The target was a DDE-type integrase/transposase/recombinase from Bacteroidota.

Target sequence: MDIERPDSVWVSDITYVGTRTNPSYLALVTDAYSKKIVGYNVSTSLSVDGSLKALKMALNNRKQRQYPLIHHSDRGLQYCSNDYQKLLNDNDITPSRTPTKIQ

Starting nanobody, numbered sequentially along the chain: QVQLQESGGGLVQAGGSLRLSCAASGSTSNILIMGWYRQAPGKQRELVAHSNIDGNTMYADSVKGRFTISRDNAKNTVYLQMNSLKPEDTAVYYCNAIRRIRRGYAPDYWGQGTQVTVSS

A model of the two together, with the target as the first chain:
Amino acid sequence: MDIERPDSVWVSDITYVGTRTNPSYLALVTDAYSKKIVGYNVSTSLSVDGSLKALKMALNNRKQRQYPLIHHSDRGLQYCSNDYQKLLNDNDITPSRTPTKIQ
Amino acid sequence: QVQLQESGGGLVQAGGSLRLSCAASGSTSNILIMGWYRQAPGKQRELVAHSNIDGNTMYADSVKGRFTISRDNAKNTVYLQMNSLKPEDTAVYYCNAIRRIRRGYAPDYWGQGTQVTVSS
Repeated sequence: MDIERPDSVWVSDITYVGTRTNPSYLALVTDAYSKKIVGYNVSTSLSVDGSLKALKMALNNRKQRQYPLIHHSDRGLQYCSNDYQKLLNDNDITPSRTPTKIQ
Repeated sequence: QVQLQESGGGLVQAGGSLRLSCAASGSTSNILIMGWYRQAPGKQRELVAHSNIDGNTMYADSVKGRFTISRDNAKNTVYLQMNSLKPEDTAVYYCNAIRRIRRGYAPDYWGQGTQVTVSS
């Protein structure tokens, strides 16, 4: 897929940034063209709420809606959740997720 | 490595204000996200606010409209302006920073904390 401008493809991921005794998770929404973090959330758990907060931040920062926007992620529970998918759909964002592994 | 030094905590009456500061030192050129957490006695540490290097911010619902986070990238310092303080805001406030490294992100960094006590 050719990425020619900002707000064309967002990539989301959750990265562990804590320690064994103090867990901390960084949910990220990154613009694939500019490489800027357009949304994020730091939390002590892997709840869907953290991923939703990161996506809401990215939506508040979205500067153009003239071109299709694709949101790409893995198939983690957060990104497959009904709340996450509803937020994407309500904002006309097309989800893209890594394929399910085939035996 | 990154060292974080909090300041500005103290005792204040309900309705009052405090401003917390957190200065980062050490390997500060790649600090992407700085923020504040708090922990009241007997409770888990909870997010208060954070800011990334591009000026994007996020607040816990309980502090929205009362607290303002700001960041001075030149000084590697994050501030938390706390207005309309309530007894429920009483907690130890911890500064947190997340630094990008060549292969991802370092484990996050924490300050020692600063006590905020709001009396009724």

All structures and outcomes described here were computed predictions, and none was measured experimentally.

Predicted affinity for the first candidate, p.Ser51Trp in the binder's CDR2, went down. Neither the starting design nor this bulkier variant could be placed reliably on the target, so no contact explained the loss. The starting design remained the template, the best design so far and the basis for the next replacement.

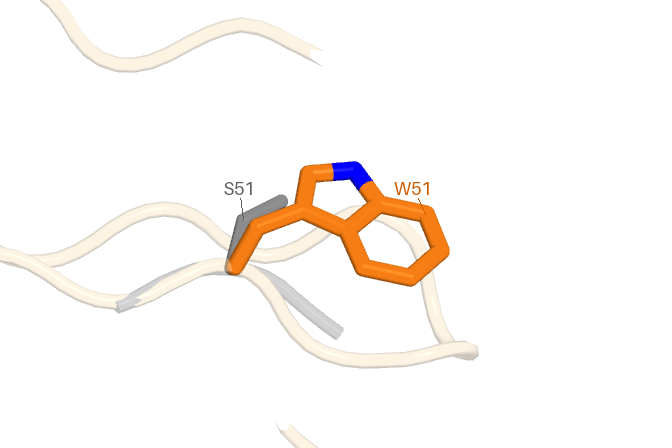
The p.Ser51Trp site, with the old binder laid onto the new pose, the old side chain gray and the new one orange; target residues, blue in close-ups, were too distant to draw. The close-ups each come from a single predicted structure, whose polar contacts are dashed; some don't hold up in repeat predictions, and the text doesn't count them.

The CDR2 replacement p.Asp54Tyr weakened predicted binding. It exchanged a short, acidic side chain for a large aromatic one, but with the binding mode still uncertain, the effects of charge and size could not be separated.

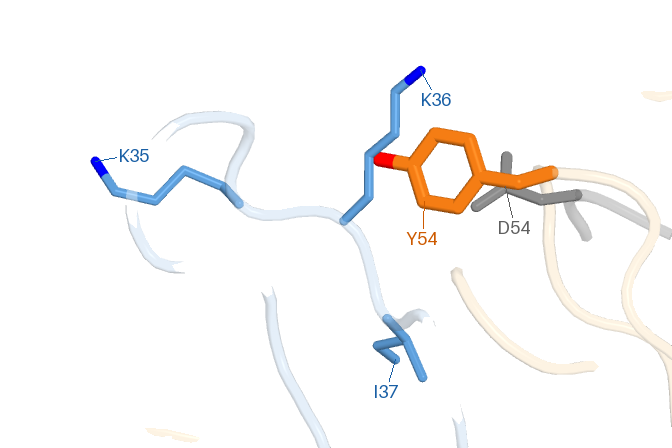
The p.Asp54Tyr site with target Lys35, Lys36 and Ile37.

Following p.His50Phe, also in CDR2, the binder was expected to hold the target less tightly. Phenylalanine kept a ring but gave up histidine's hydrogen-bonding nitrogens, and no dependable pose emerged.

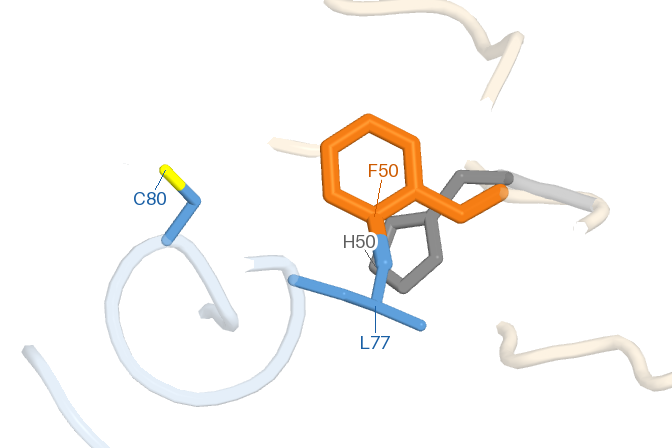
The p.His50Phe site with target Leu77 and Cys80, the old binder laid onto the new pose.

When p.His50Val was evaluated for its effect on binding, the computed call was unfavorable. The docking stayed unresolved, although losses with both an aromatic and a small hydrophobic residue suggested that histidine's polar ring mattered.

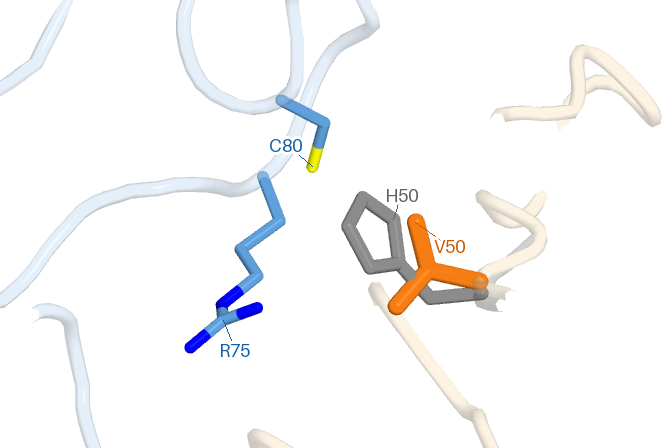
The p.His50Val site with target Arg75 and Cys80, the old binder superposed on the new pose.

Modelled affinity fell with p.Ile98Asp in CDR3. A charge took the place of a branched hydrocarbon, but neither complex was defined well enough to show what it faced.

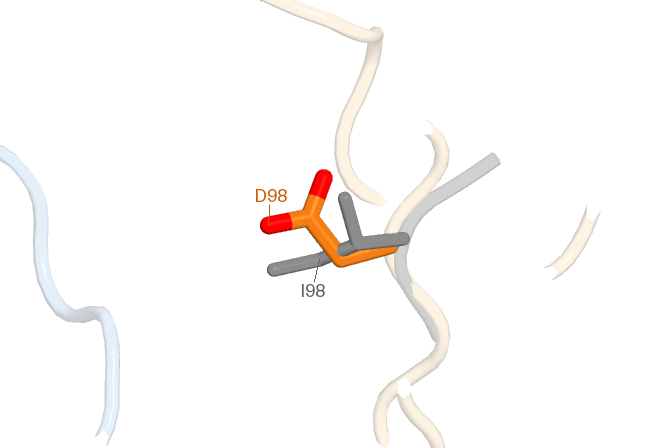
The p.Ile98Asp site, the old binder laid onto the new pose, with no target residue near enough to draw.

In CDR1, p.Ile33Met weakened computed binding. Methionine offered similar hydrophobicity on a more flexible, unbranched chain; without a trustworthy pose, the cause of the loss remained open.

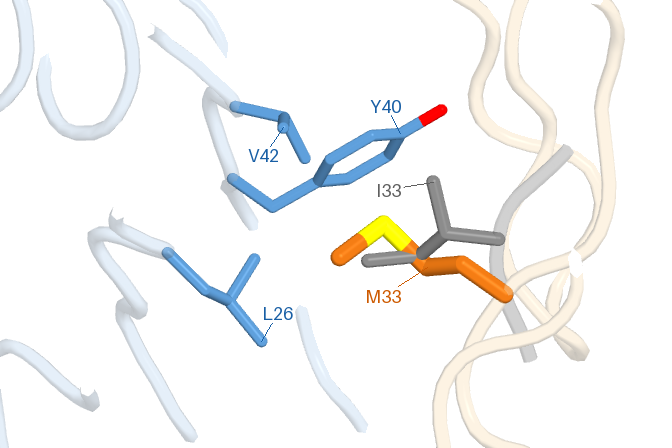
The p.Ile33Met site with target Leu26, Tyr40 and Val42.

After p.Ile33Trp, the nanobody was predicted to bind less tightly. The much larger indole also left the binder's position unsettled, and the template kept Ile33.

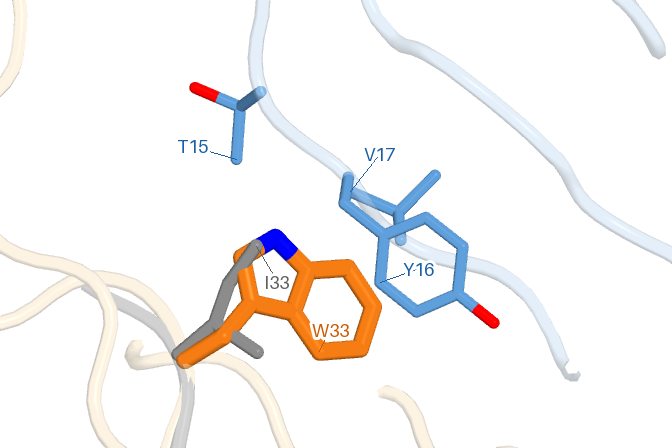
The p.Ile33Trp site with target Thr15, Tyr16 and Val17, the old binder superposed on the new pose.

For p.Ile98Tyr, the predicted effect on binding was unfavorable. Again there were no reliable contacts to interpret. Isoleucine had now fared better here than either an acid or an aromatic residue, and the template was still the starting sequence.

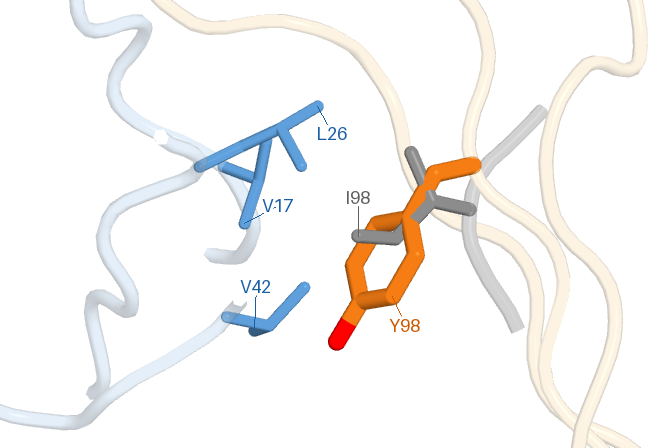
The p.Ile98Tyr site with target Val17, Leu26 and Val42.

Predicted affinity went up for p.Gly104Asn in CDR3. The binder now adopted a credible pose, yet its Asn104 only grazed target Thr15, too little contact to explain the gain. Replacing glycine might have restricted the loop's conformations in this background, though that was only an inference. This candidate became the template.

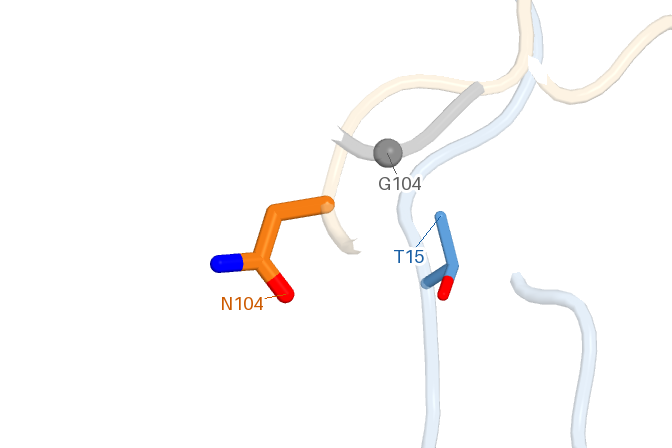
The p.Gly104Asn site with target Thr15, the old binder laid onto the new pose.

The replacement p.Ser51Thr had essentially no effect on modelled binding. Where Ser51 had brushed target Tyr40, Thr51 hydrogen-bonded to it through the backbone, and binder Ala106 gained a main-chain hydrogen bond with target Tyr16. However, the backbone of binder Asn56 lost its bond to Tyr40, perhaps offsetting those gains. The template stayed as it was.

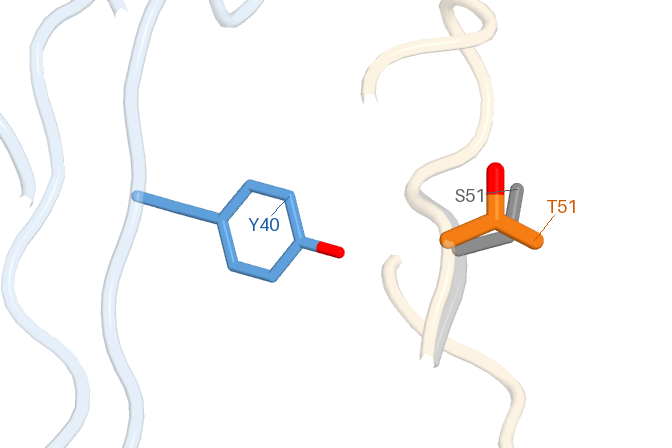
The p.Ser51Thr site with target Tyr40.

Following p.Pro107Glu in CDR3, the binder was expected to bind more tightly. Pro107 had just reached target Gly18, and Glu107 likewise only skimmed Val17 and Gly18. The larger changes were nearby: binder Asn104 and Ala106 gained backbone-to-backbone hydrogen bonds with target Tyr16, and Ala106 settled against Val17, although binder Asn56 lost its backbone bond to target Tyr40. Removing proline's ring plausibly freed the loop to pair with this target strand, with no evident role for the new charge. Glu107 was carried forward.

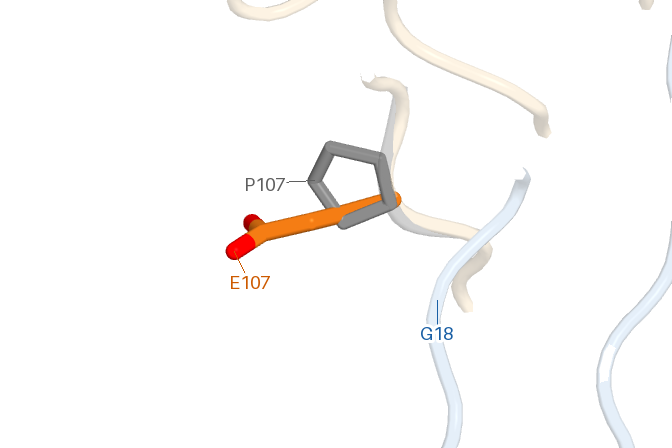
The p.Pro107Glu site with target Gly18.

The computed verdict on p.Ser51Asp was unfavorable. Aspartate, like serine, made only glancing contact with target Tyr40. Neighbouring binder His50, however, lost its backbone and side-chain hydrogen bonds to that tyrosine while gaining contact with target Val42, and binder Asn56 no longer lay against Tyr40. The carboxylate seemed to have disturbed how CDR2 sat around the tyrosine, and Ser51 was retained.

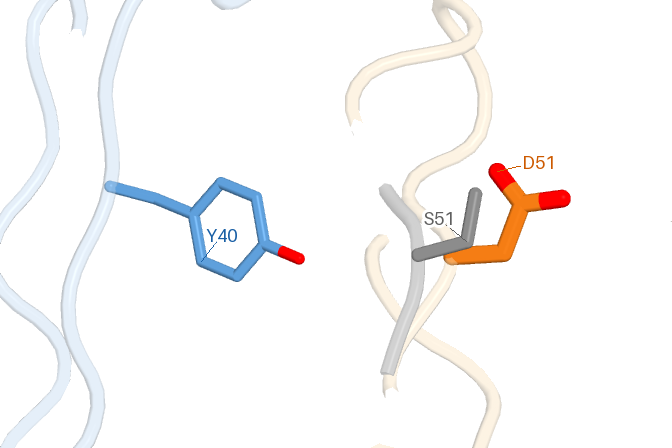
The p.Ser51Asp site with target Tyr40.

Predicted affinity dropped for p.Ile98Val. Ile98 had bridged target Val17 and Val42, whereas valine, shorter by a carbon, reached only Val17. Binder Ala106 also lost its packing against Val17. New hydrogen bonds, from the binder's Asn56 backbone to target Tyr40 and from Asn104 to target Asp13, apparently did not repay the lost hydrophobic contact. The template kept isoleucine.

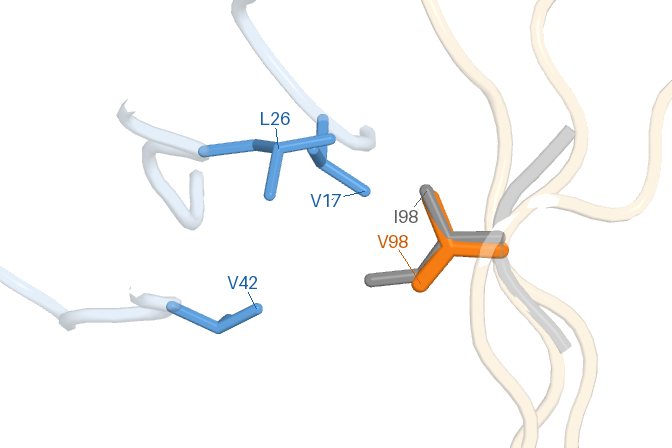
The p.Ile98Val site with target Val17, Leu26 and Val42.

In CDR2, p.Met58Thr improved predicted binding. Methionine had made only marginal contact with target Tyr40 and Met57, while threonine formed a hydrogen bond to Tyr40. A short hydroxyl-bearing side chain probably suited the tyrosine better than a long, flexible one that was scarcely engaged. Thr58 joined the template.

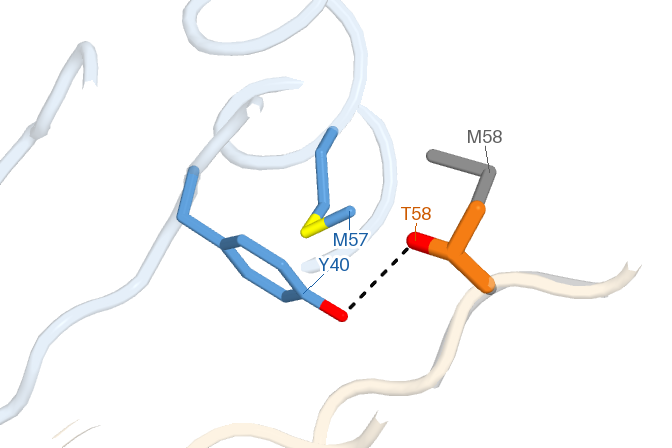
The p.Met58Thr site with target Tyr40 and Met57.

With p.Asn56Ser in CDR2, the nanobody was predicted to bind far less tightly. Asn56 had rested against target Tyr40 and Met57 while hydrogen-bonding to the Ile37 backbone and to Asn61, linking a strand, a loop and a helix of the target. With serine, the whole complex lost its well-defined pose, presumably because the shorter side chain lacked the amide's reach and bonding groups. Asn56 stayed.

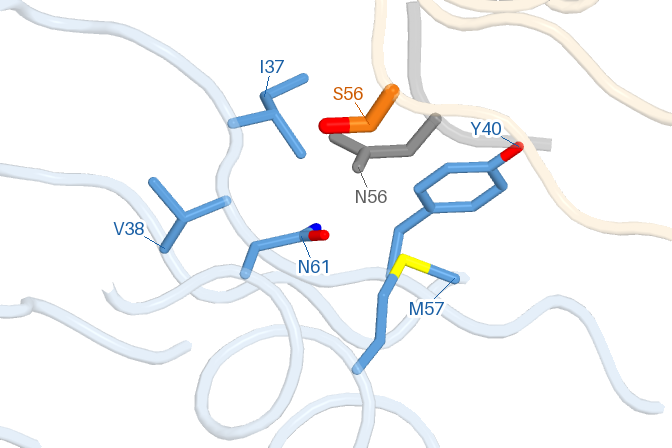
The p.Asn56Ser site with target Ile37, Val38, Tyr40, Met57 and Asn61.

The reversion p.Asn104Gly was evaluated next, and its computed effect on binding was neutral. Glycine preserved the main-chain hydrogen bond with target Tyr16. Whatever asparagine had contributed earlier, its side chain appeared dispensable in a template that now carried Glu107 and Thr58. With nothing gained, Asn104 was kept.

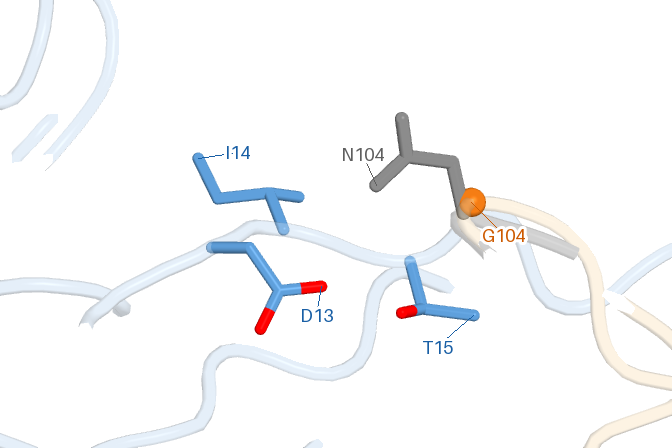
The p.Asn104Gly site with target Asp13, Ile14 and Thr15.

Predicted affinity stayed about the same for p.Asn104Ser. Serine made the same backbone pairing with target Tyr16, supporting the view that this position now worked mainly through its main chain. The template was unchanged.

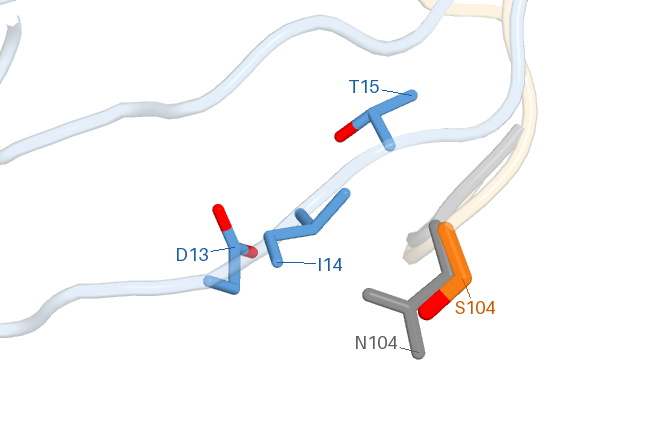
The p.Asn104Ser site with target Asp13, Ile14 and Thr15.

The CDR2 replacement p.Asn52Ser improved modelled binding. Asn52 had hydrogen-bonded to the backbone of target Ile37 and leaned on Tyr40; serine gave up that bond and nestled against both residues. Binder Asp54 gained packing against Ile37 as binder Leu32 lost it. The smaller side chain may have let CDR2 fit more closely against this target loop, and the candidate became the template.

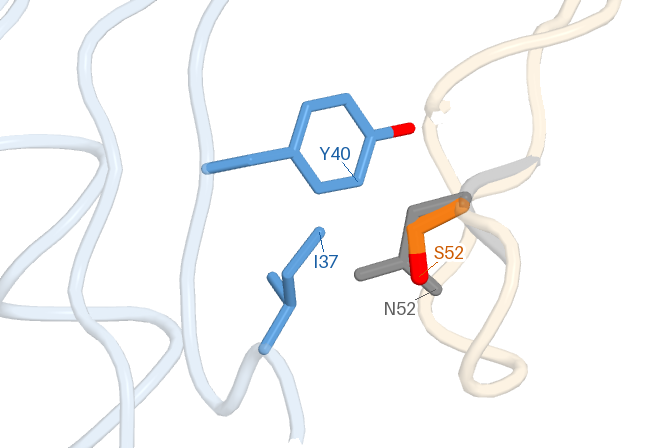
The p.Asn52Ser site with target Ile37 and Tyr40.

The best design overall was p.Asn52Ser/p.Met58Thr/p.Gly104Asn/p.Pro107Glu, which had a confidently modelled interface and was predicted to bind far better than the starting nanobody.

Final sequence: QVQLQESGGGLVQAGGSLRLSCAASGSTSNILIMGWYRQAPGKQRELVAHSSIDGNTTYADSVKGRFTISRDNAKNTVYLQMNSLKPEDTAVYYCNAIRRIRRNYAEDYWGQGTQVTVSS

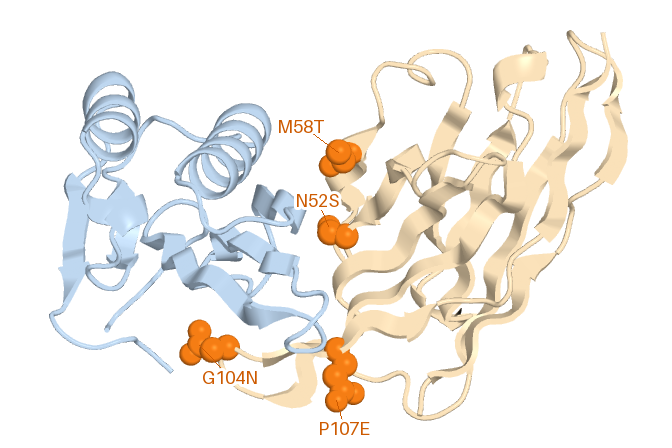
The whole final complex, with the target pale blue, the binder pale orange and the side chains that differed from the start as orange spheres.

Taken together, the predictions favored a binder that surrounded target Tyr40 with compact polar CDR2 residues. Binder His50 supplied packing and hydrogen bonds, Thr58 a hydroxyl, and Ser52 a small side chain that also fitted against target Ile37. Asn56, which lay against target Tyr40 and Met57 in the final model, was the costliest residue to replace. Binder Asp54 contacted target Lys36 and Ile37 and bonded to the Ile37 backbone, while position 51 was best left as serine or threonine.

The models also favored isoleucine at binder positions 33, against target Leu26 and Tyr40, and 98, spanning target Val17 and Val42. Further along CDR3, the backbones of residues 104 and 106 paired with the target strand around Tyr16, supported by binder Tyr105 against Tyr16 and by Ala106 and Asp108 against Val17. Once that pairing had formed, asparagine, glycine and serine served about equally at 104. The predictions argued against proline at 107, shortening Asn56, tryptophan or aspartate at 51, tyrosine at 54, hydrophobic substitutes for His50, and changing the size or shape of either isoleucine.